# A nanobody against Cse2: review of the interface

The site on Cse2, a CRISPR-associated protein from Thalassospira, posed a mixed chemical problem. A patch of leucine, proline and aromatic side chains lay between a threonine-bearing N-terminus and an acidic loop. A binder had to cover the nonpolar surface while finding partners for the polar groups around it. All structures and binding effects described here were inferred by computation, and none was observed experimentally.

Target sequence: MTLTDIIPKLASHLGGLPLGDLAELRRQQVKGPGAPAFWRLASQYGFLHQPVEPWVAITKIMAILTPRAAQGDAGSLHSRSYPLGRALCDGGQSGWVSGANAMPVFSEARLARLIALPFNRRAEGLERAVRMIANKRDKNIGIDCFDIANLLLSDDPSHIQKLSKAYYGRLDAATNPKGN

Starting nanobody: QVQLVESGGGLVQAGDSLRLSCAASGRKSYYFFMGWFRQALGKEREFVAVIEWYGGSTYYTDSVKGRFTISRDNAKNTVYLQMNSLKPEDTAVYYCARTLDFDTKRGRFPSDNVYWGQGTQVTVSS

Folding the sequences together gives this model.
Amino acid sequence: MTLTDIIPKLASHLGGLPLGDLAELRRQQVKGPGAPAFWRLASQYGFLHQPVEPWVAITKIMAILTPRAAQGDAGSLHSRSYPLGRALCDGGQSGWVSGANAMPVFSEARLARLIALPFNRRAEGLERAVRMIANKRDKNIGIDCFDIANLLLSDDPSHIQKLSKAYYGRLDAATNPKGN
Amino acid sequence: QVQLVESGGGLVQAGDSLRLSCAASGRKSYYFFMGWFRQALGKEREFVAVIEWYGGSTYYTDSVKGRFTISRDNAKNTVYLQMNSLKPEDTAVYYCARTLDFDTKRGRFPSDNVYWGQGTQVTVSS
Repeated sequence: MTLTDIIPKLASHLGGLPLGDLAELRRQQVKGPGAPAFWRLASQYGFLHQPVEPWVAITKIMAILTPRAAQGDAGSLHSRSYPLGRALCDGGQSGWVSGANAMPVFSEARLARLIALPFNRRAEGLERAVRMIANKRDKNIGIDCFDIANLLLSDDPSHIQKLSKAYYGRLDAATNPKGN
Repeated sequence: QVQLVESGGGLVQAGDSLRLSCAASGRKSYYFFMGWFRQALGKEREFVAVIEWYGGSTYYTDSVKGRFTISRDNAKNTVYLQMNSLKPEDTAVYYCARTLDFDTKRGRFPSDNVYWGQGTQVTVSS
């Protein structure tokens, strides 16, 4: 199983987890040894032999973003069409207020601090960021969970650049919605 | 920055074996593929073999299955290509590559974010 296979399946499965298991994943320390619920996922979804630290952080962060409500007909947490950077700006909210006074849910100052972190501190910063949007997001709007995985698995600058481009693209569209 | 240094190319006869090596240095990642592509004169660069670094899953183009074996040494940060039963059709410049993701169904990289070595020539005479 490759990353392209693992992330969408993991996102879908988290939505169906018992609330106790979901809470267990959320309580993990990002540099900790992994909770029992983590190891069951690692066995089931083919990351048992992958480096533990980043995958504990991935499962924790995705679990924080996963709604606690029982699964209805809502889609997966994961959607390739909604970059994480956009969600940090508008909170993943369909009703986010636009206009000249649009205010990002995750402030520009907070984004600047996140993107300035060294790679080995990125998980802590990303956890704080997603906690600011988790209870505000529209449950029917997925987030690109490859952005989460890529940020935690790779220090390539392109992942931070993608985050910033999506964030400021959303902010610019909100503050300048009409060309005329 | 990732640097990739290939070695082990050369001139051999059909039926011979060669072992290519590629040592990686620089930027670290928790998830990546490493492997080999080749380019024959006048042709497009084509996929040969790739290994998912930590999981150990291997993928080969059909024309090399059963003859070529990819492996890695985690401690040396090195990927190897053991090429057995070489054919004149295997003549090419062989490039080491490293990437975050690989499309196993299409035998190509889904993005342009790929690190390449300088290449090593393999020539198989009949």

Residues were numbered sequentially along each chain, without an antibody numbering scheme. A script chose the substitutions, and each candidate was compared with its parent, the best design up to that point.

## CDR3 and the acidic loop

The first candidate carried N113E in CDR3, where the asparagine had only grazed target D156 and S158. It ranked far higher and became the parent. E113 hydrogen-bonded to target S154 and H159, which probably outweighed the repulsion from packing against D156. The interface also shifted elsewhere: binder Y59 and D101 gained contacts with target T2 and L3, and binder S29 bonded to S154, while two hydrogen bonds to the target backbone disappeared.

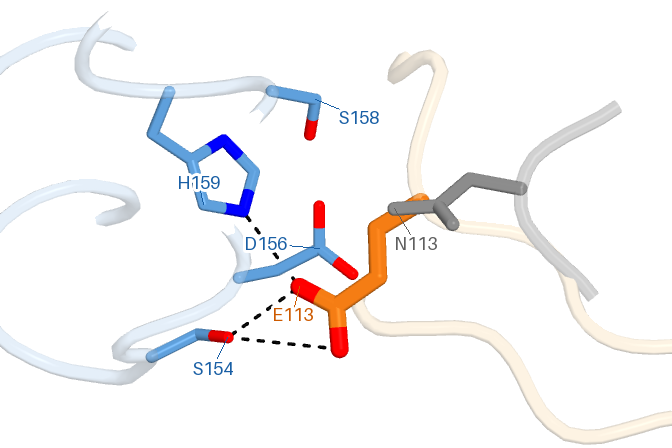
N113E, with the old side chain in gray, the new one in orange, and target S154, D156, S158 and H159 in blue. In every panel, a dashed line is a polar contact in that particular model; the text goes by what most predictions agree on, which may be fewer bonds.

## The N-terminus and the nonpolar patch

F33H+D101T+D103L changed three residues facing the target's N-terminus. F33 had rested on T2 and D103 on T4, while D101 had touched L3 and hydrogen-bonded to the side chain and backbone of T4. The result was a large predicted loss, and the complex could not be modelled reliably. Losing the D101 bonds was a plausible cause, although no substitution was tested alone.

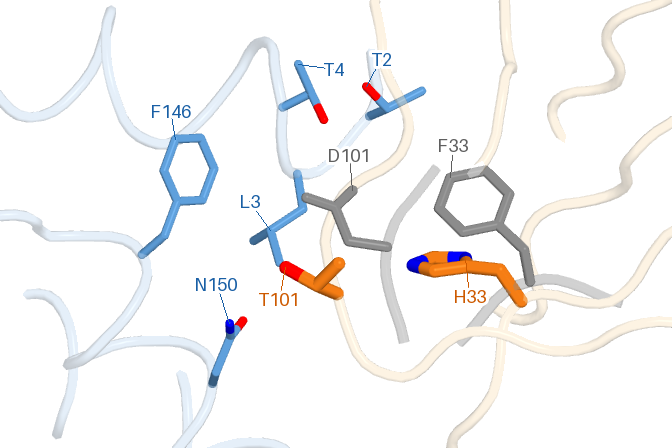
D101T and F33H overlaid on the parent's pose, near target T2, L3, T4, F146 and N150.

Y30A+F33R+E52D involved both CDR1 and CDR2. Y30 had covered target P51, P54, F119 and L153, F33 had touched T2, and E52 had hydrogen-bonded to Q50. This candidate ranked far lower, with no dependable binding mode. Alanine may have left the nonpolar patch uncovered, but the added charge at 33 or the shorter acid at 52 could also have contributed.

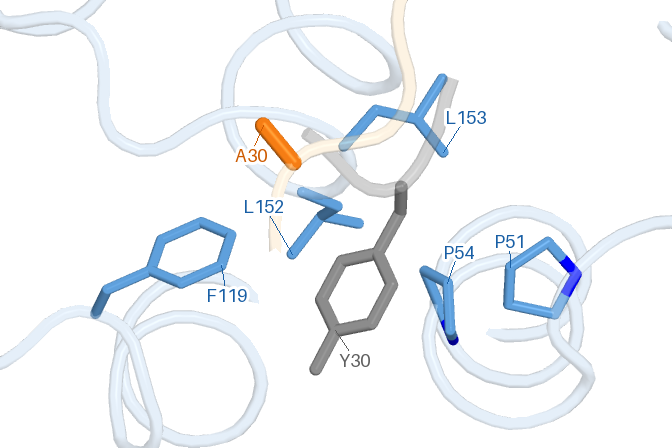
Y30A overlaid on the parent's pose, with target P51, P54, F119, L152 and L153.

Next came R27K+Y31W+S111Q. R27 had formed a salt bridge with target D155, and S111 had only brushed N150 and H159. Y31 had lain against target L3, Q50 and L153 and hydrogen-bonded to the L3 backbone. The ranking was essentially unchanged, and the parent stayed. K27 kept the salt bridge, while W31 lost the backbone bond but also reached target M1, T2, I6 and W55. Broader packing may have roughly paid for the missing bond.

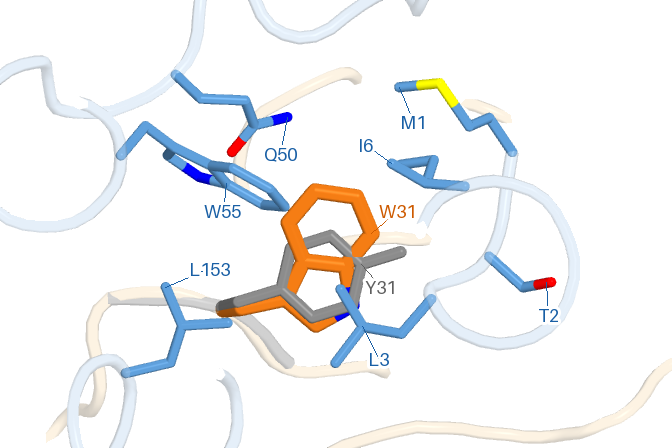
Y31W among target M1, T2, L3, I6, Q50, W55 and L153.

In Y59V+D103E+P110A, the outgoing Y59 had contacted target T2, D103 had contacted T4, and P110 had scarcely reached T4 and R80. The candidate ranked about level with the parent and was not kept. Neither V59 nor E103 held a steady contact, and a salt bridge from binder K105 to target D5 vanished. These peripheral interactions apparently contributed little in this parent.

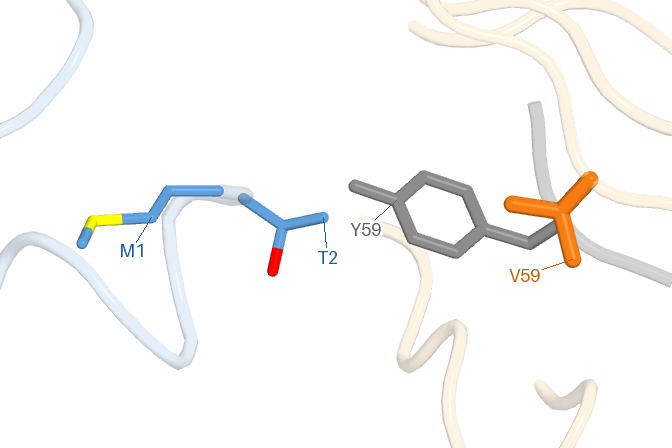
Y59V beside target M1 and T2.

Y31S+F33W+F102W shrank the tyrosine that had bonded to the target L3 backbone. It also enlarged F33, which had lain on T2, and F102, which had skimmed T2 and T4. A large predicted loss followed, and the nanobody had no convincing placement. Serine was probably too short to replace the tyrosine, though the two tryptophans might also have crowded the interface.

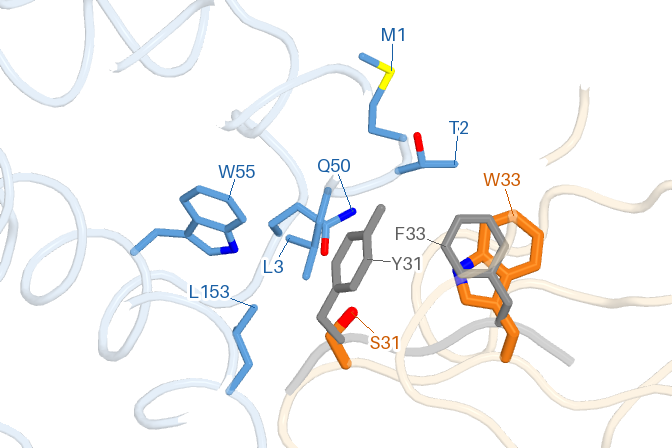
Y31S and F33W with target M1, T2, L3, Q50, W55 and L153.

The single substitution Y30L replaced the ring that had covered target P51, P54, F119 and L153. It produced neither a clear predicted gain nor a loss, so the parent was retained. Leucine gave up P51 but kept the other three contacts and the backbone-to-backbone hydrogen bond with L153, while binder Y31 gained target W55. This suggested that a sizeable nonpolar side chain was enough at position 30, aromatic or not.

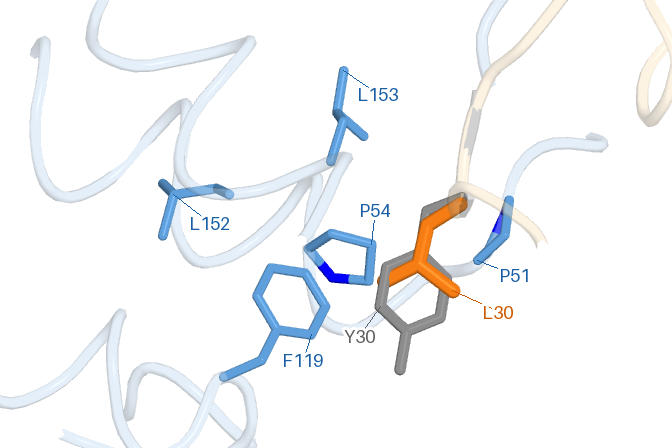
Y30L against target P51, P54, F119, L152 and L153.

Three tyrosines changed in Y31N+Y54Q+Y59F. Y31 had engaged target L3, Q50 and L153, Y54 had leaned on P51, and Y59 had met T2. The candidate ranked far lower and yielded no trustworthy complex. Replacing two rings with smaller polar amides seemed a likelier cause than removing the hydroxyl at 59, but the effects could not be separated.

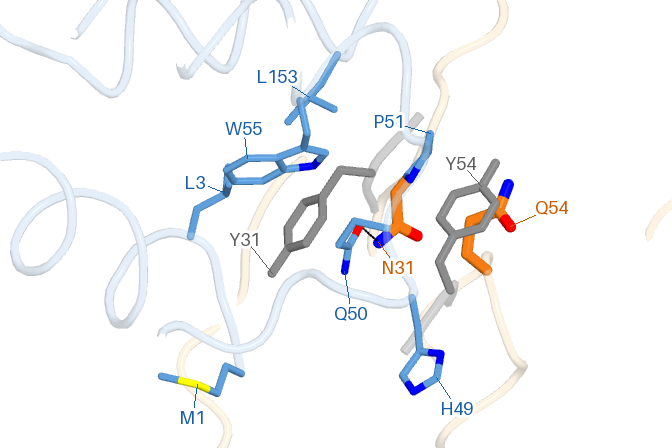
Y31N and Y54Q near target L3, H49, Q50, P51, W55 and L153.

## CDR1 and CDR3 around target L153 and S154

S29D placed an acid where serine had touched and hydrogen-bonded to target S154. It ranked lower. D29 kept those contacts and added a bond to the D155 backbone, while the salt bridge from binder R27 moved from D155 to D156. Binder E113 lost its bond to S154, and K105 lost its bridge to D5. Extra negative charge beside an acidic loop may have carried a cost that nothing else in this candidate offset.

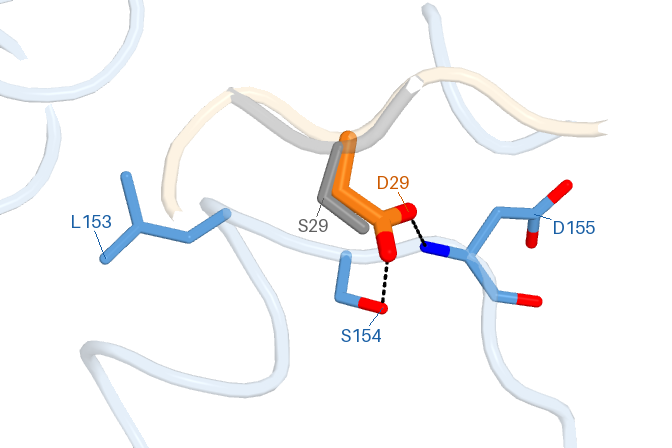
S29D beside target L153, S154 and D155.

Y31N+E113N+V114A replaced the tyrosine on target L3, Q50 and L153, the glutamate bonded to S154 and H159, and a valine with no lasting target contact. The predicted loss was large, and no reliable pose emerged. Every candidate with a small polar residue at 31 had now fared this way, which implicated that position, although each had carried other substitutions too.

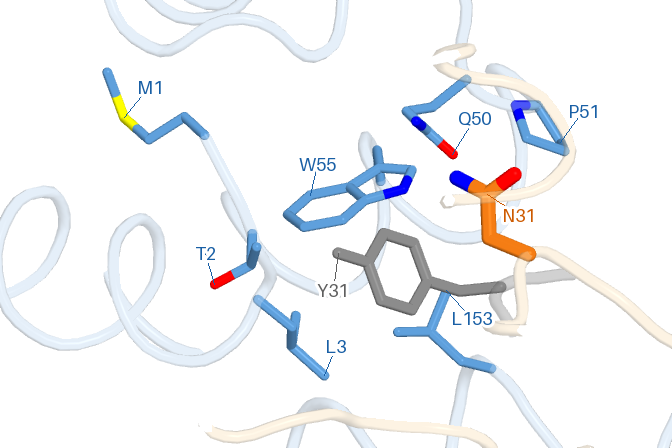
Y31N overlaid on the parent's pose, near target L3, Q50, P51, W55 and L153.

S29D+F33V+Y59W altered the serine on target S154 together with the two aromatic residues on target T2. It ranked higher, and all three substitutions were carried forward. D29 made the same contacts as it had alone, with the same rearrangement around it. V33 had no steady contact, W59 lay against T2, and binder D101 gained a hydrogen bond to T2. Since S29D alone had ranked lower, the improvement seemed to depend on F33V, Y59W or both, perhaps through a better fit around the N-terminus.

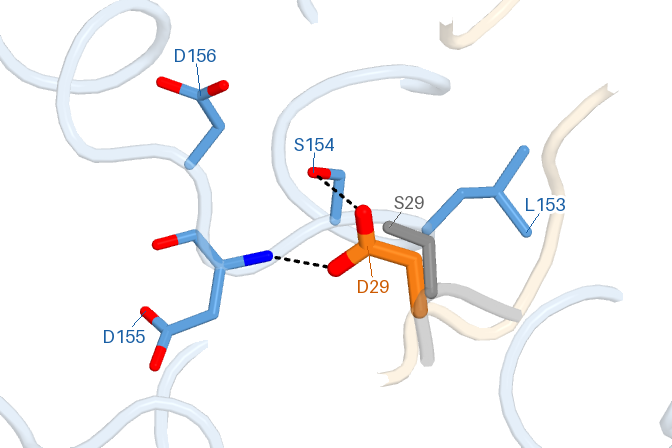
S29D with target L153, S154, D155 and D156.

Y30L+T99S+E113N was made on this new parent. Y30 still covered the nonpolar patch, T99 had no stable target contact, and E113 by now merely rested against target S158. The combination gave a predicted gain and became the parent. L30 held target P54, F119 and L153, N113 hydrogen-bonded to D156 and S158, and binder L100 reached S154, while D29 lost its bond to the D155 backbone.

With the glutamate's earlier hydrogen bonds already gone, a neutral amide may have suited the neighborhood of D156 better. Y30L had been neutral in an earlier parent, but its share here, like that of T99S, remained unresolved.

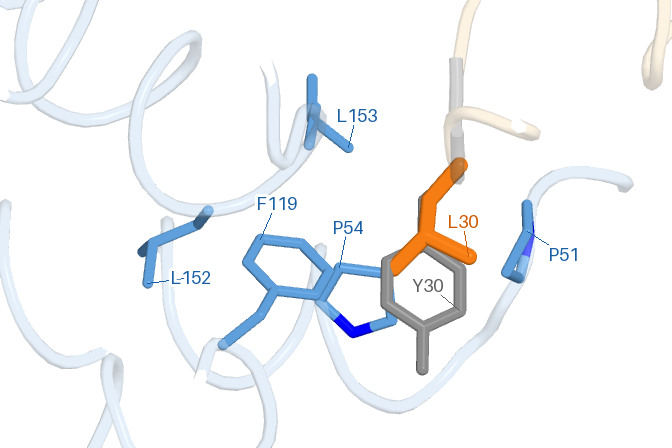
Y30L facing target P51, P54, F119, L152 and L153.

## CDR3 between the N-terminus and target N150

In Y31W+W59R+L100F, Y31 had bonded to the target L3 backbone and touched L3, Q50, W55 and L153. W59 had covered target M1 and T2, and L100 had sat against N150 and S154. The candidate ranked far lower. W31 and F100 each touched more target residues, but the backbone bond was gone and R59 only grazed M1. Binder D101 lost its bond to T2, and both D101 and D103 lost packing on T4. Because Y31W had been tolerated in another combination, a loosened hold on the N-terminus seemed a better explanation than that tryptophan alone.

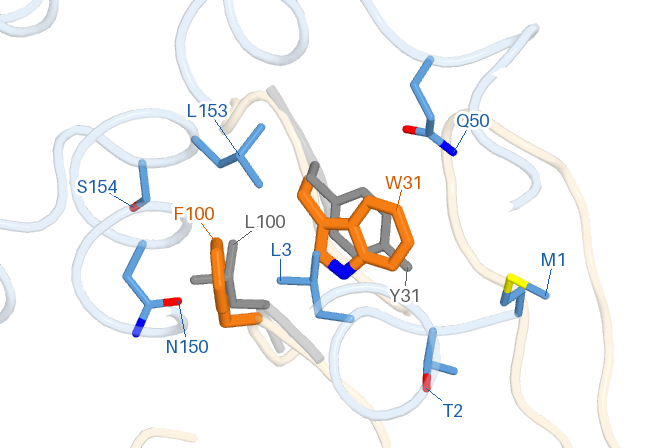
Y31W and L100F among target M1, T2, L3, Q50, N150, L153 and S154.

T104H+K105N+N113Y changed two residues at the fringe of target D5, one of them also near T2, along with the asparagine bonded to D156 and S158. It brought a large predicted loss, with no credible docked arrangement. A bulky tyrosine may have disrupted the bonds at 113, or the other substitutions may have reshaped CDR3.

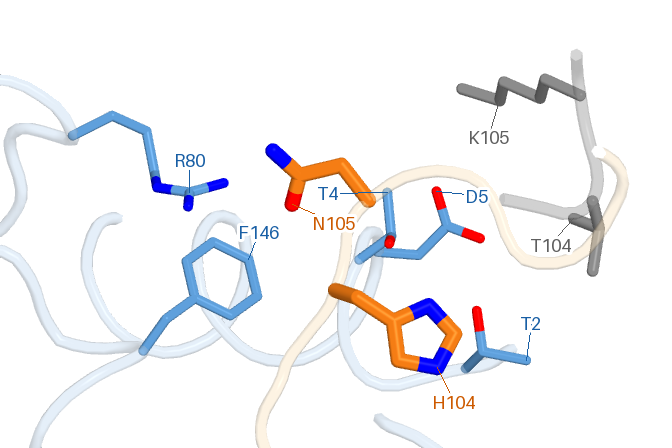
T104H and K105N overlaid on the parent's pose, with target T2, T4, D5, R80 and F146.

L100D put a carboxylate in place of the leucine lying against target N150 and S154. It ranked lower. D100 made only glancing contact with target L3, N150 and H159, and binder Y31 lost its contact with W55. The likely costs were lost packing and a charge without a partner.

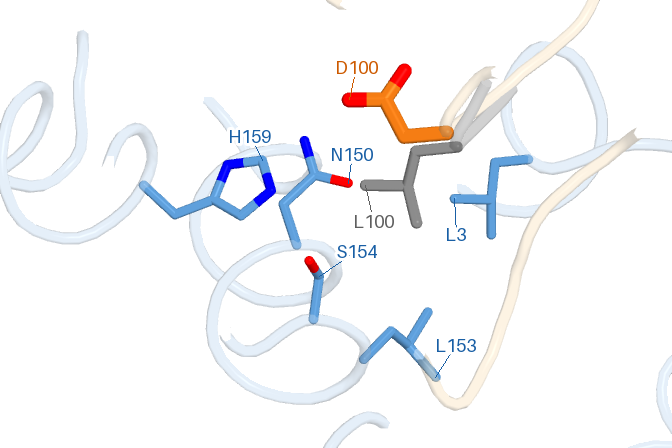
L100D near target L3, N150, L153, S154 and H159.

## The interface as a whole

The best design was the one produced by Y30L+T99S+E113N. It ranked far higher than the starting nanobody, and its interface was predicted with confidence. Position 113 had returned to asparagine, leaving S29D+Y30L+F33V+Y59W+T99S as the net change.

Final nanobody: QVQLVESGGGLVQAGDSLRLSCAASGRKDLYFVMGWFRQALGKEREFVAVIEWYGGSTWYTDSVKGRFTISRDNAKNTVYLQMNSLKPEDTAVYYCARSLDFDTKRGRFPSDNVYWGQGTQVTVSS

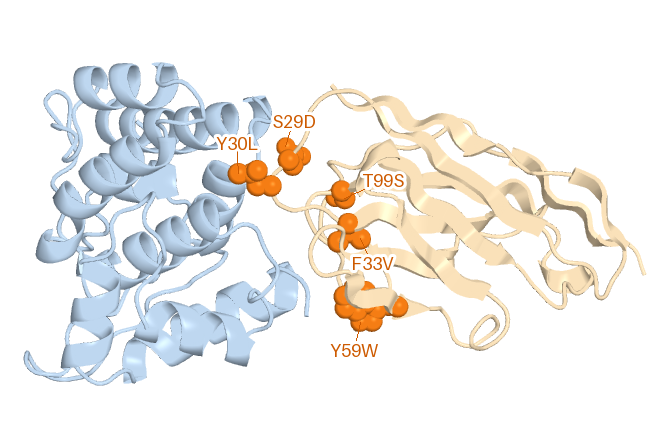
The final complex, with the target in pale blue, the binder in pale orange, and side chains that differ from the start as orange spheres.

The predictions favored a nonpolar center built on CDR1. Leucine or tyrosine at binder position 30 covered target P54, F119 and L153, and a large aromatic residue at 31 lay against L3, with tyrosine also bonding to its backbone. Binder E52 and Y54 supported this center at target Q50 and P51. At the target's N-terminus, the favored design used D101 for hydrogen bonds and W59, introduced together with V33, for packing. Leucine at 100 was preferred to aspartate.

Along the acidic loop, the predictions favored a positive residue at binder position 27 and hydrogen-bonding partners at 29, 113 and 115. The choices of serine or aspartate at 29 and glutamate or asparagine at 113 appeared to depend on the rest of the design. The predictions argued against combinations that put very small or amide side chains at 30 or 31, stripped the hydrogen bonds from 101, or added bulk at the expense of contacts with the N-terminus.